The target is the YbaB/EbfC family nucleoid-associated protein of Solihabitans fulvus: MKTSFLLDDIGRGGGAVEPDVSASEQLVSQWEQELNRNAARYQEMSDRVQQLSVTETSRDGLVRITVGANGIPTDIAIAEPARERPMSDLSRQIMTCLRRAQARIPELLQQTMTETLT

The starting binder is a nanobody: QVQLQESGGGLVQAGGSLRLSCAASERIDGRYYVGWFRQGPGKEREFAAAIDWFDGKTYYADSVKGRFTISRDNDKNTVYLQMNSLKPDDTAVYYCAAAEVAYTNSYGRARYYDYWGQGTQVTVSS

Co-folded model of the target and the binder:
């Protein structure tokens, strides 16, 4: 390999040995292979994270909320018996389920990263 | 805390049928997913089927779809797995399992189910 720092010598022929170009090319190739392997692992983790969702159900089994990895709700389901409850109670249950689902996201993200990188 | 007890395993000839039962110690409500996993000789445990107690929706692994049917009896607090057209490859210990929280990938991954039965052996002879 020919590098500019090796060519800064004064040219008297005694002080520097030119690196083996073949050995330098092998080192660069090894770094590129390692970077590609790492990129594939990070891509797999990113894909799994983007597909994550969390579904929480209220203790009485009447309200179910699903959120994505970013915490945004993607589904709200309410069982028919819930129609007999006051609307203020139903609203409160929805918000409680939502907060519980969102609170699970950090744990789920950590678990997913551990499983993907091991 | 839910305790699960499987029954109905045994020896059956290829092409035959068996029905597994899983009784839960406590009332199962809409918070739970209940399912069946299996582990064949020298294999990793794999998902077979599950039912979502909230709405009764069912899920199946591709390897059993069309041959196995999961169902429930809410009054008996019991989940069934009807296994038809059995093959020698279906030989495994079958586990009942339950989960309170569904993650997108949890249906096919045993580590996301919190409660497990002891297992019942199913052997399909050729």
């Amino acid at each position: 390999m020919k590098t500019s720092f090796l060519l800064d010598d004064i040219g008297r022929g005694g002080g520097a040995v030119e690196p083996d170009v073949s050995a330098s090319e092998q080192l660069v190739s090894q770094w590129e292979q390692e970077l590609n392997r790492n990129a594939a692992r990070y891509q797999e983790m990113s894909d799994r994270v983007q597909q994550l969702s969390v579904t929480e159900t209220s203790r009485d089994g009447l309200v179910r909320i699903t959120v994505g990895a970013n915490g945004i709700p993607t589904d709200i389901a309410i069982a028919e018996p819930a129609r007999e409850r006051p609307m203020s109670d139903l609203s409160r249950q929805i918000m409680t389920c939502l907060r519980r689902a969102q609170a699970r996201i950090p744990e789920l993200l950590q678990q997913t990263m551990t499983e993907t990188l091991t | 805390q839910v305790q699960l007890q499987e029954s109905g395993g045994g020896l059956v000839q290829a092409g035959g049928s068996l029905r597994l039962s899983c009784a839960a110690s406590e009332r199962i409500d809409g918070r739970y997913y209940v399912g069946w996993f299996r582990q064949g000789p020298g294999k990793e445990r794999e998902f077979a089927a599950a039912i979502d107690w909230f709405d009764g929706k069912t899920y199946y692994a591709d390897s059993v779809k069309g041959r196995f049917t999961i169902s429930r009896d809410n009054d008996k607090n019991t989940v069934y797995l009807q296994m038809n057209s059995l093959k020698p490859d279906d030989t495994a210990v079958y586990y009942c399992a339950a989960a309170e929280v569904a993650y997108t990938n949890s249906y096919g991954r045993a580590r996301y189910y919190d409660y497990w039965g002891q297992g019942t052996q199913v052997t399909v002879s050729s």

Every structure and every change in binding described here is computed, not measured. Nanobody numbering is sequential and follows no antibody scheme.

The site combines strands, a loop and helices. The binder's CDR3 runs along a target strand, with A102 and T104 making backbone hydrogen bonds to target T55 and S53. Binder V101 and Y103 rest against target R104, V54 and L108, and binder R111 forms a salt bridge with target E115. In CDR1, R31 lies along target T57, S58 and R59, while the G30 backbone hydrogen-bonds to target R64. CDR2 meets the same arginine through a salt bridge from D52 and the ring of F54.

Step 1 makes three substitutions in the starting binder: D to T at position 52, Y to F at position 103 and R to G at position 111. Computed binding goes down, and no reliable bound arrangement emerges. Losing the charges that paired with target R64 and E115 is a plausible cause, though the three effects cannot be separated. The starting design remains the incumbent, the best design so far and the basis for the next step.

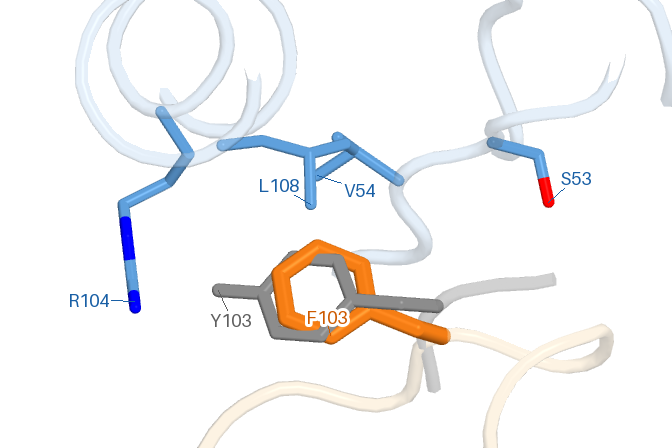
Y to F at position 103 near target V54 and L108, with the old side chain gray, the new one orange and target residues blue. Throughout, dashed lines are the polar contacts of just the one model drawn; the text counts only contacts that most of the models share.

Step 2 substitutes Y to W at position 103, and computed binding goes up. The tyrosine touched target V54 and L108, whereas the tryptophan touches L108. Elsewhere, binder R31 gains a hydrogen bond to the target R59 backbone, binder V101 shifts from target R104 to T55 and R64, and binder F54 leaves target T57. The larger ring may suit the hydrophobic leucine, or it may help by reseating the loops. This design becomes the incumbent.

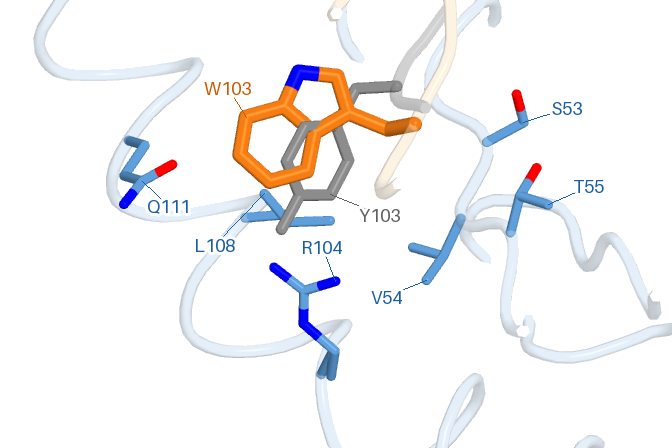
Y to W at position 103, with target V54, R104, L108 and Q111.

Step 3 combines G to R at position 30, V to N at position 101 and A to L at position 102. Computed binding goes down. Binder R30 reaches target G61 and A79, and binder N101 trades its packing for hydrogen bonds with target E56, T57 and R104. However, the backbone bonds from positions 30 and 102 to target R64 and T55 disappear, as does the bond from binder R31 to target R59. The new contacts apparently do not repay those losses.

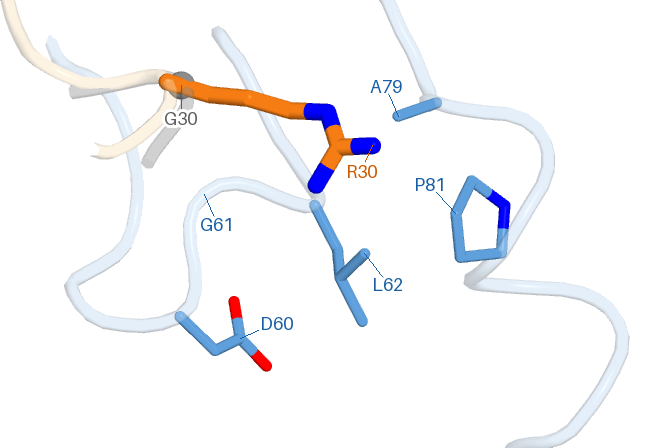
G to R at position 30, with target G61, L62 and A79.

Step 4 is A to W at position 102, which sends computed binding sharply down. The alanine paired its backbone with target T55, and the variant cannot be placed with confidence. With these neighbours, the loop may be unable to fit a large ring while keeping that pairing.

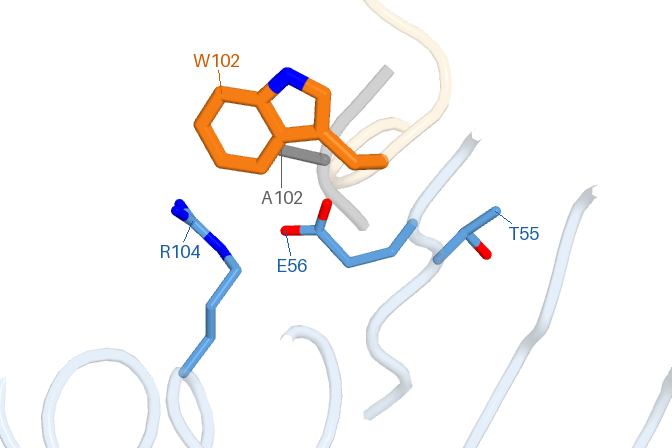
A to W at position 102, beside target T55, E56 and R104.

With T to Q at position 104 in step 5, computed binding goes far down. The threonine hydrogen-bonded to target S53. Glutamine can also form hydrogen bonds, but its longer side chain may overshoot this partner; there is no dependable structure to check.

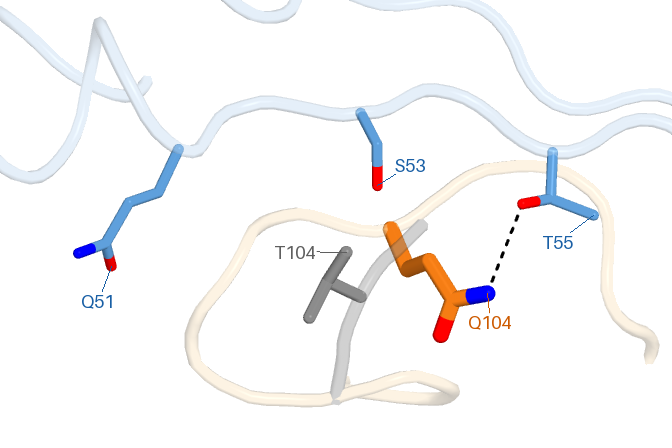
T to Q at position 104, with target Q51, S53 and T55.

Step 6 tries D to I at position 29, and computed binding drops steeply. The aspartate only grazed target R59 and D60, and the variant has no trustworthy placement. Such slight contacts do not explain so large a loss.

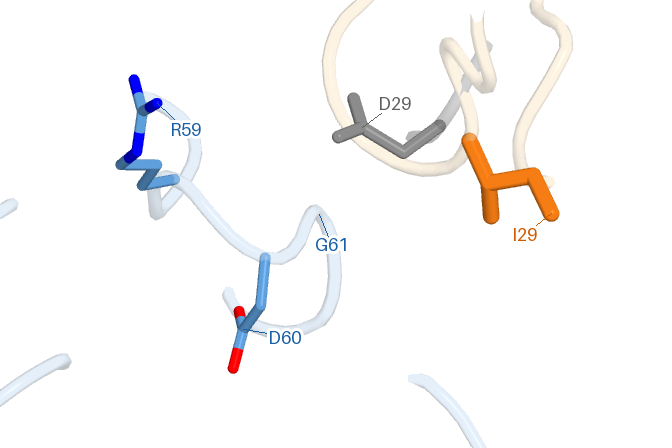
D to I at position 29, overlaid on the earlier design's pose near target R59, D60 and G61.

Step 7 substitutes A to Y at position 102. Computed binding goes down a long way, with no convincing complex. As in step 4, an aromatic ring replaces a methyl group where the binder backbone meets target T55, which suggests the same difficulty with bulk in this version of the loop.

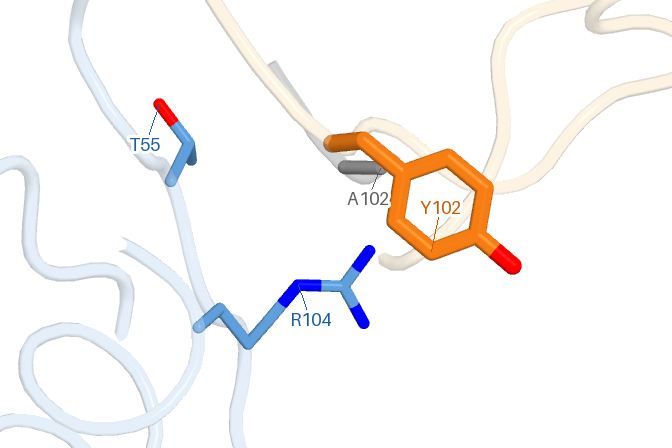
A to Y at position 102, beside target T55 and R104.

Step 8 brings together D to W at position 29, R to H at position 31 and R to N at position 109. The result is a large fall in computed binding. In the incumbent, D29 hardly meets the target, but R31 follows target T57 to R59 and R109 forms a salt bridge with target E115. Shorter, largely uncharged replacements would struggle to do the arginines' work, although the variant's placement is uncertain and no single substitution can be blamed.

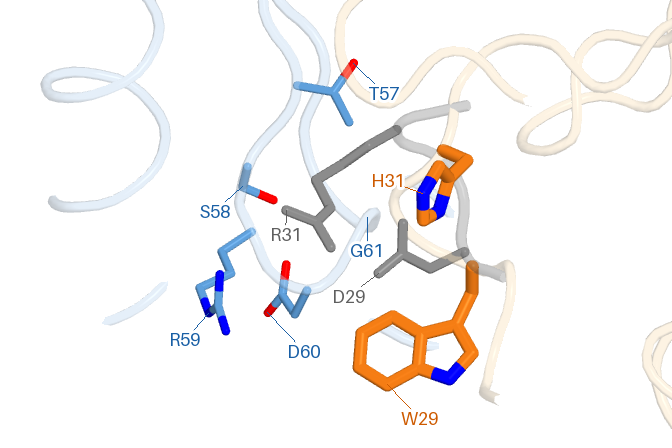
R to H at position 31 and D to W at position 29, overlaid on the earlier pose along target T57 to G61.

In step 9, R to N at position 111 takes computed binding down. The arginine formed a salt bridge with target E115, while the short, neutral asparagine finds no lasting partner. Binder R31 also loses its hydrogen bond to target R59. Reach and positive charge both seem useful at position 111, and the step 2 design is still the incumbent.

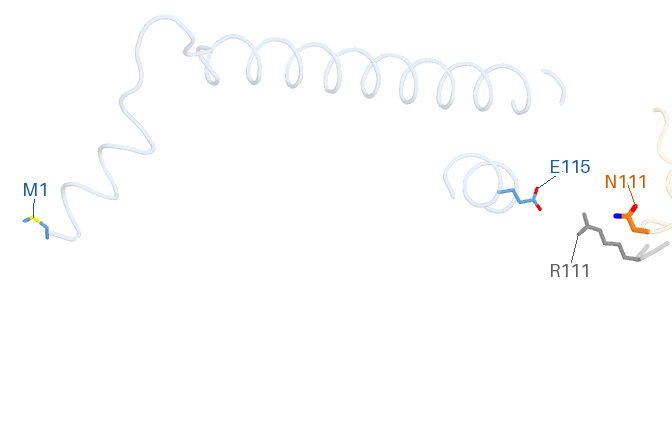
R to N at position 111, with target M1 and E115.

Step 10 pairs A to W at position 102 with T to N at position 104. Computed binding goes sharply up. Binder W102 keeps the alanine's backbone bond to target T55 and adds packing against target R104, E107, L108 and Q111. Long polar side chains like these have hydrocarbon stretches that, along with the leucine, can support a flat ring. Binder N104 keeps the hydrogen bond to target S53, bonds to the backbone of target Q51 and S53, and rests on target L52 and S53. Binder R111 also gains a hydrogen bond to target Q111.

Compare step 4, where the same tryptophan enters the same incumbent alone. The only difference is the asparagine, which may anchor the loop in a way that lets the ring fit. Its value without the tryptophan is untested. Both substitutions pass into the new incumbent.

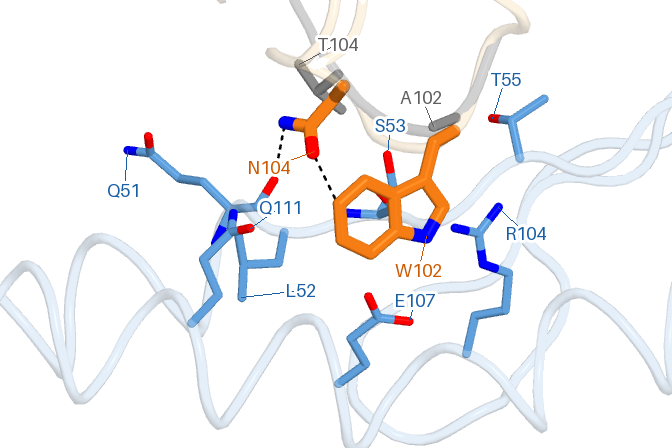
A to W at position 102 and T to N at position 104, with target Q51, S53, T55, R104 and E107.

Step 11 makes A to G at position 99, V to P at position 101 and G to P at position 108, and computed binding goes up. None of the new residues holds a steady contact, and the valine's packing against target T55 and R64 is gone, yet binder W102 now also reaches target V54. Proline restricts the backbone and glycine frees it, so the benefit may lie in the shape of CDR3. All three are carried forward, with the credit shared.

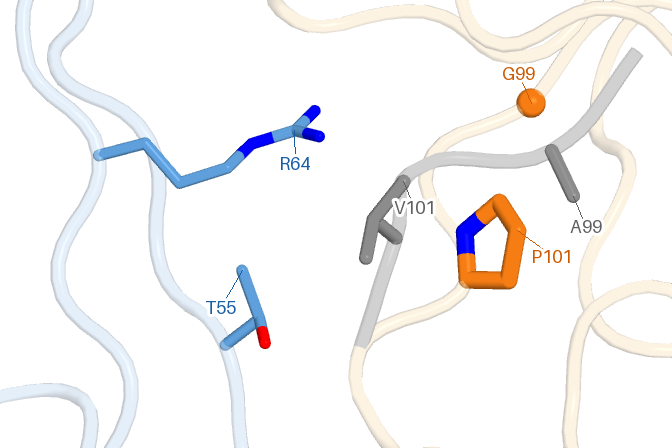
V to P at position 101 and A to G at position 99, with target T55 and R64.

Step 12 introduces R to D at position 31 and W to D at position 102. Computed binding goes down heavily, leaving no reliable complex. The arginine lay along target T57 to R59, and the tryptophan spanned target V54 and the helix. Small carboxylates probably cannot replace that packing, and the one at position 102 may also be repelled by target E107.

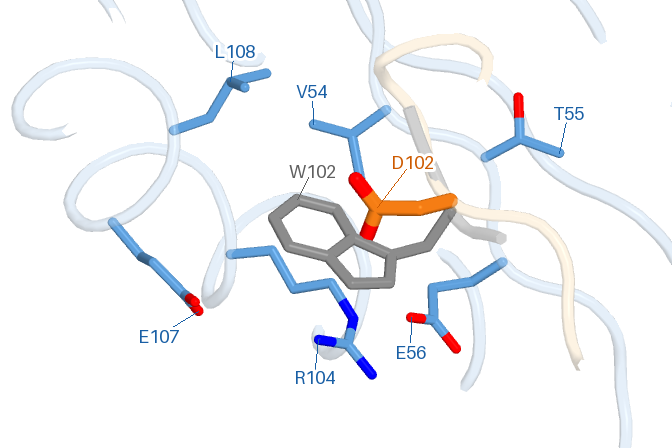
W to D at position 102, overlaid on the earlier pose with target V54, R104, E107 and L108.

Step 13 tests D to H at position 29, F to S at position 54 and W to L at position 103. Computed binding falls far below the incumbent's. Binder D29 was peripheral, but F54 covered target T57, G61 to R64 and A77, and binder W103 lay against target L52 and L108. The variant cannot be positioned confidently; giving up both aromatic surfaces is a likely reason for the loss.

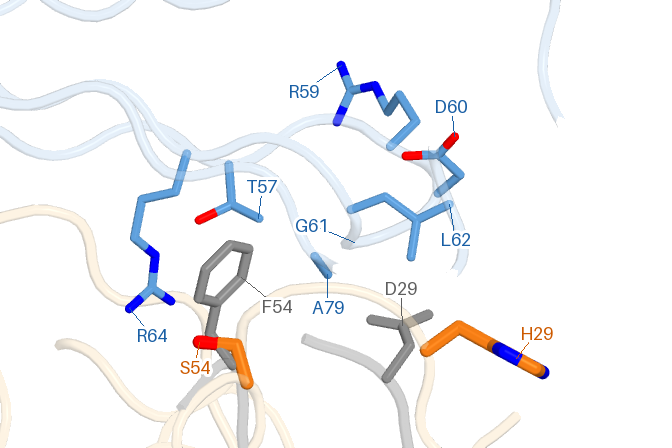
F to S at position 54 and D to H at position 29, overlaid on the earlier pose near target T57, R59, L62 and R64.

Step 14 combines G to Q at position 30, Y to Q at position 33 and F to W at position 54. Computed binding goes down sharply. Position 30 loses its backbone bond to target R64 and only brushes the surface, while position 33 loses its faint touch on that arginine. Binder W54 keeps the phenylalanine's partners except target G61. Glycine may permit a backbone shape that glutamine disfavors, but the other substitutions could contribute too.

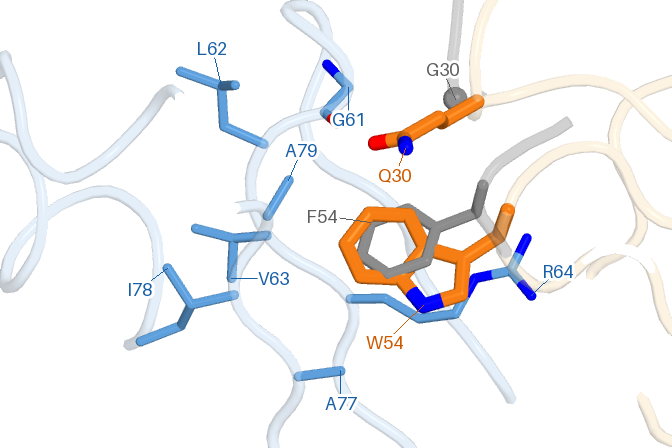
F to W at position 54 and G to Q at position 30, with target G61, L62, R64 and A77.

Step 15 is W to S at position 102, and computed binding goes far down. The serine keeps the backbone bond to target T55 and adds a hydrogen bond to target R104, but the packing against target V54, R104, E107 and L108 vanishes. Because this substitution comes alone and the backbone pairing survives, it is good evidence that the ring itself matters in the incumbent.

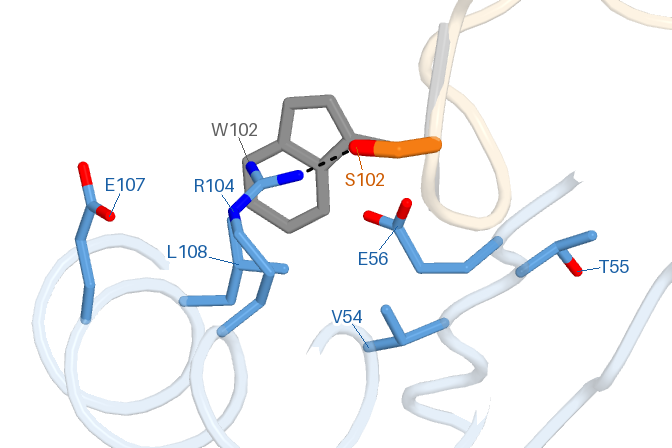
W to S at position 102, with target V54, T55, R104, E107 and L108.

In step 16, the substitutions are D to Y at position 52, F to R at position 54 and N to D at position 104. Computed binding drops greatly, and no dependable arrangement is found. Target R64 loses its salt-bridge partner and would face another positive charge in place of a ring. At position 104, aspartate lacks the amide with which asparagine can donate hydrogen bonds to the backbone of target Q51 and S53. Any of these could hurt.

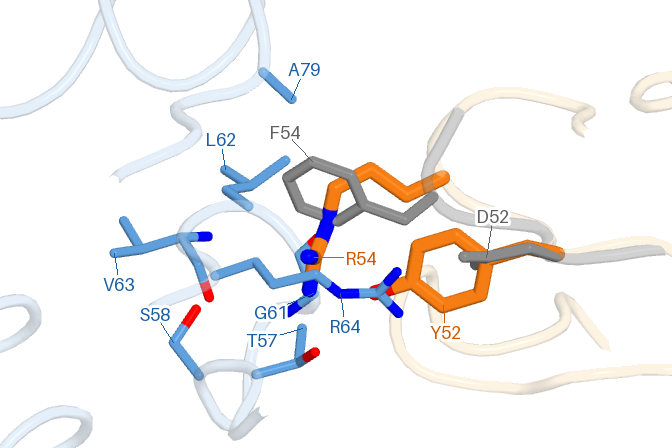
F to R at position 54 and D to Y at position 52, overlaid on the earlier pose near target T57, L62 and R64.

Step 17 joins F to W at position 54 with N to Y at position 104, taking computed binding steeply down. The complex is too uncertain to show new contacts. Tyrosine may be too bulky for the asparagine's place against target Q51 to S53, and tryptophan may fit the patch around target R64 less well than phenylalanine, though neither is tested alone.

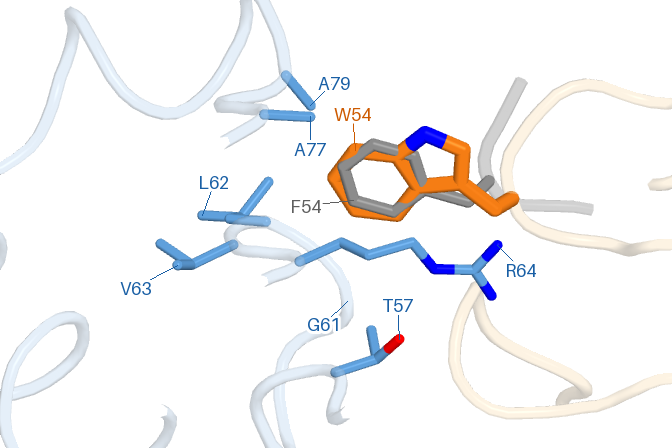
F to W at position 54, with target T57, L62, R64 and A77.

Step 18 substitutes D to E at position 29, and computed binding is essentially unchanged. The aspartate skimmed target R59 and G61; the glutamate skims target R59 and D60. Binder G30 loses its backbone bond to target R64 without evident cost. Keeping the charge may explain why glutamate is tolerated where isoleucine was not. The incumbent stays.

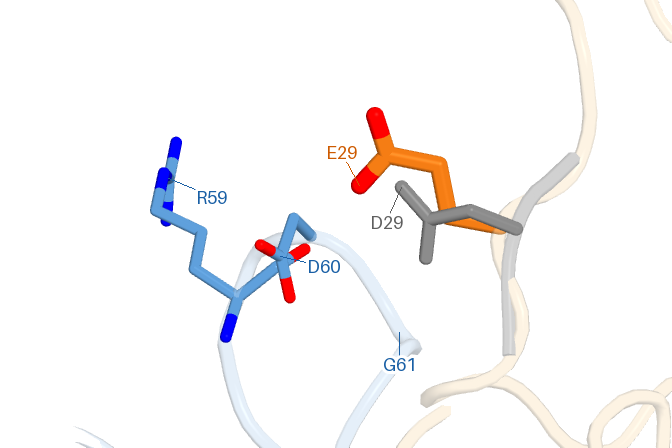
D to E at position 29, with target R59, D60 and G61.

The best design overall is the one from step 11, with computed binding far above that of the start. It carries G99, P101, W102, W103, N104 and P108: QVQLQESGGGLVQAGGSLRLSCAASERIDGRYYVGWFRQGPGKEREFAAAIDWFDGKTYYADSVKGRFTISRDNDKNTVYLQMNSLKPDDTAVYYCAAGEPWWNNSYPRARYYDYWGQGTQVTVSS

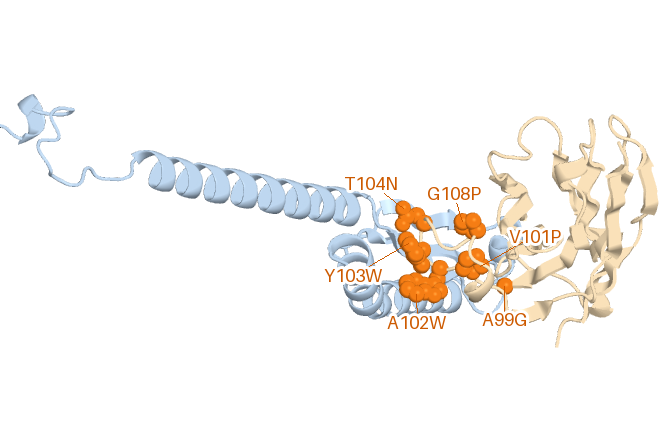
The final complex, with the target pale blue, the binder pale orange and side chains that differ from the start as orange spheres.

Against this target, the predictions favor a CDR3 that pairs its backbone with target S53 and T55 while laying aromatic rings against the neighbouring helix. That means tryptophan at binder position 103, against target L52 and L108, and tryptophan at position 102 together with the compact amide of asparagine at position 104. Glycine at position 99 and prolines at positions 101 and 108 are favored as a set, probably for loop shape. Long, positive side chains at binder positions 109 and 111 suit target E115 and Q111, and binder Y112 also hydrogen-bonds to that glutamine.

Across the rest of the site, the predictions favor keeping binder G30, acidic D52 and aromatic F54 around target R64, with binder R31 along the target loop, although the evidence for these comes from combined substitutions. An acidic residue appears to suit binder position 29. The things to avoid in the binder are bulk at position 102 while threonine remains at 104, a small polar residue in place of W102, longer or bulkier side chains at position 104, and removal of the charges that face target R64 and E115.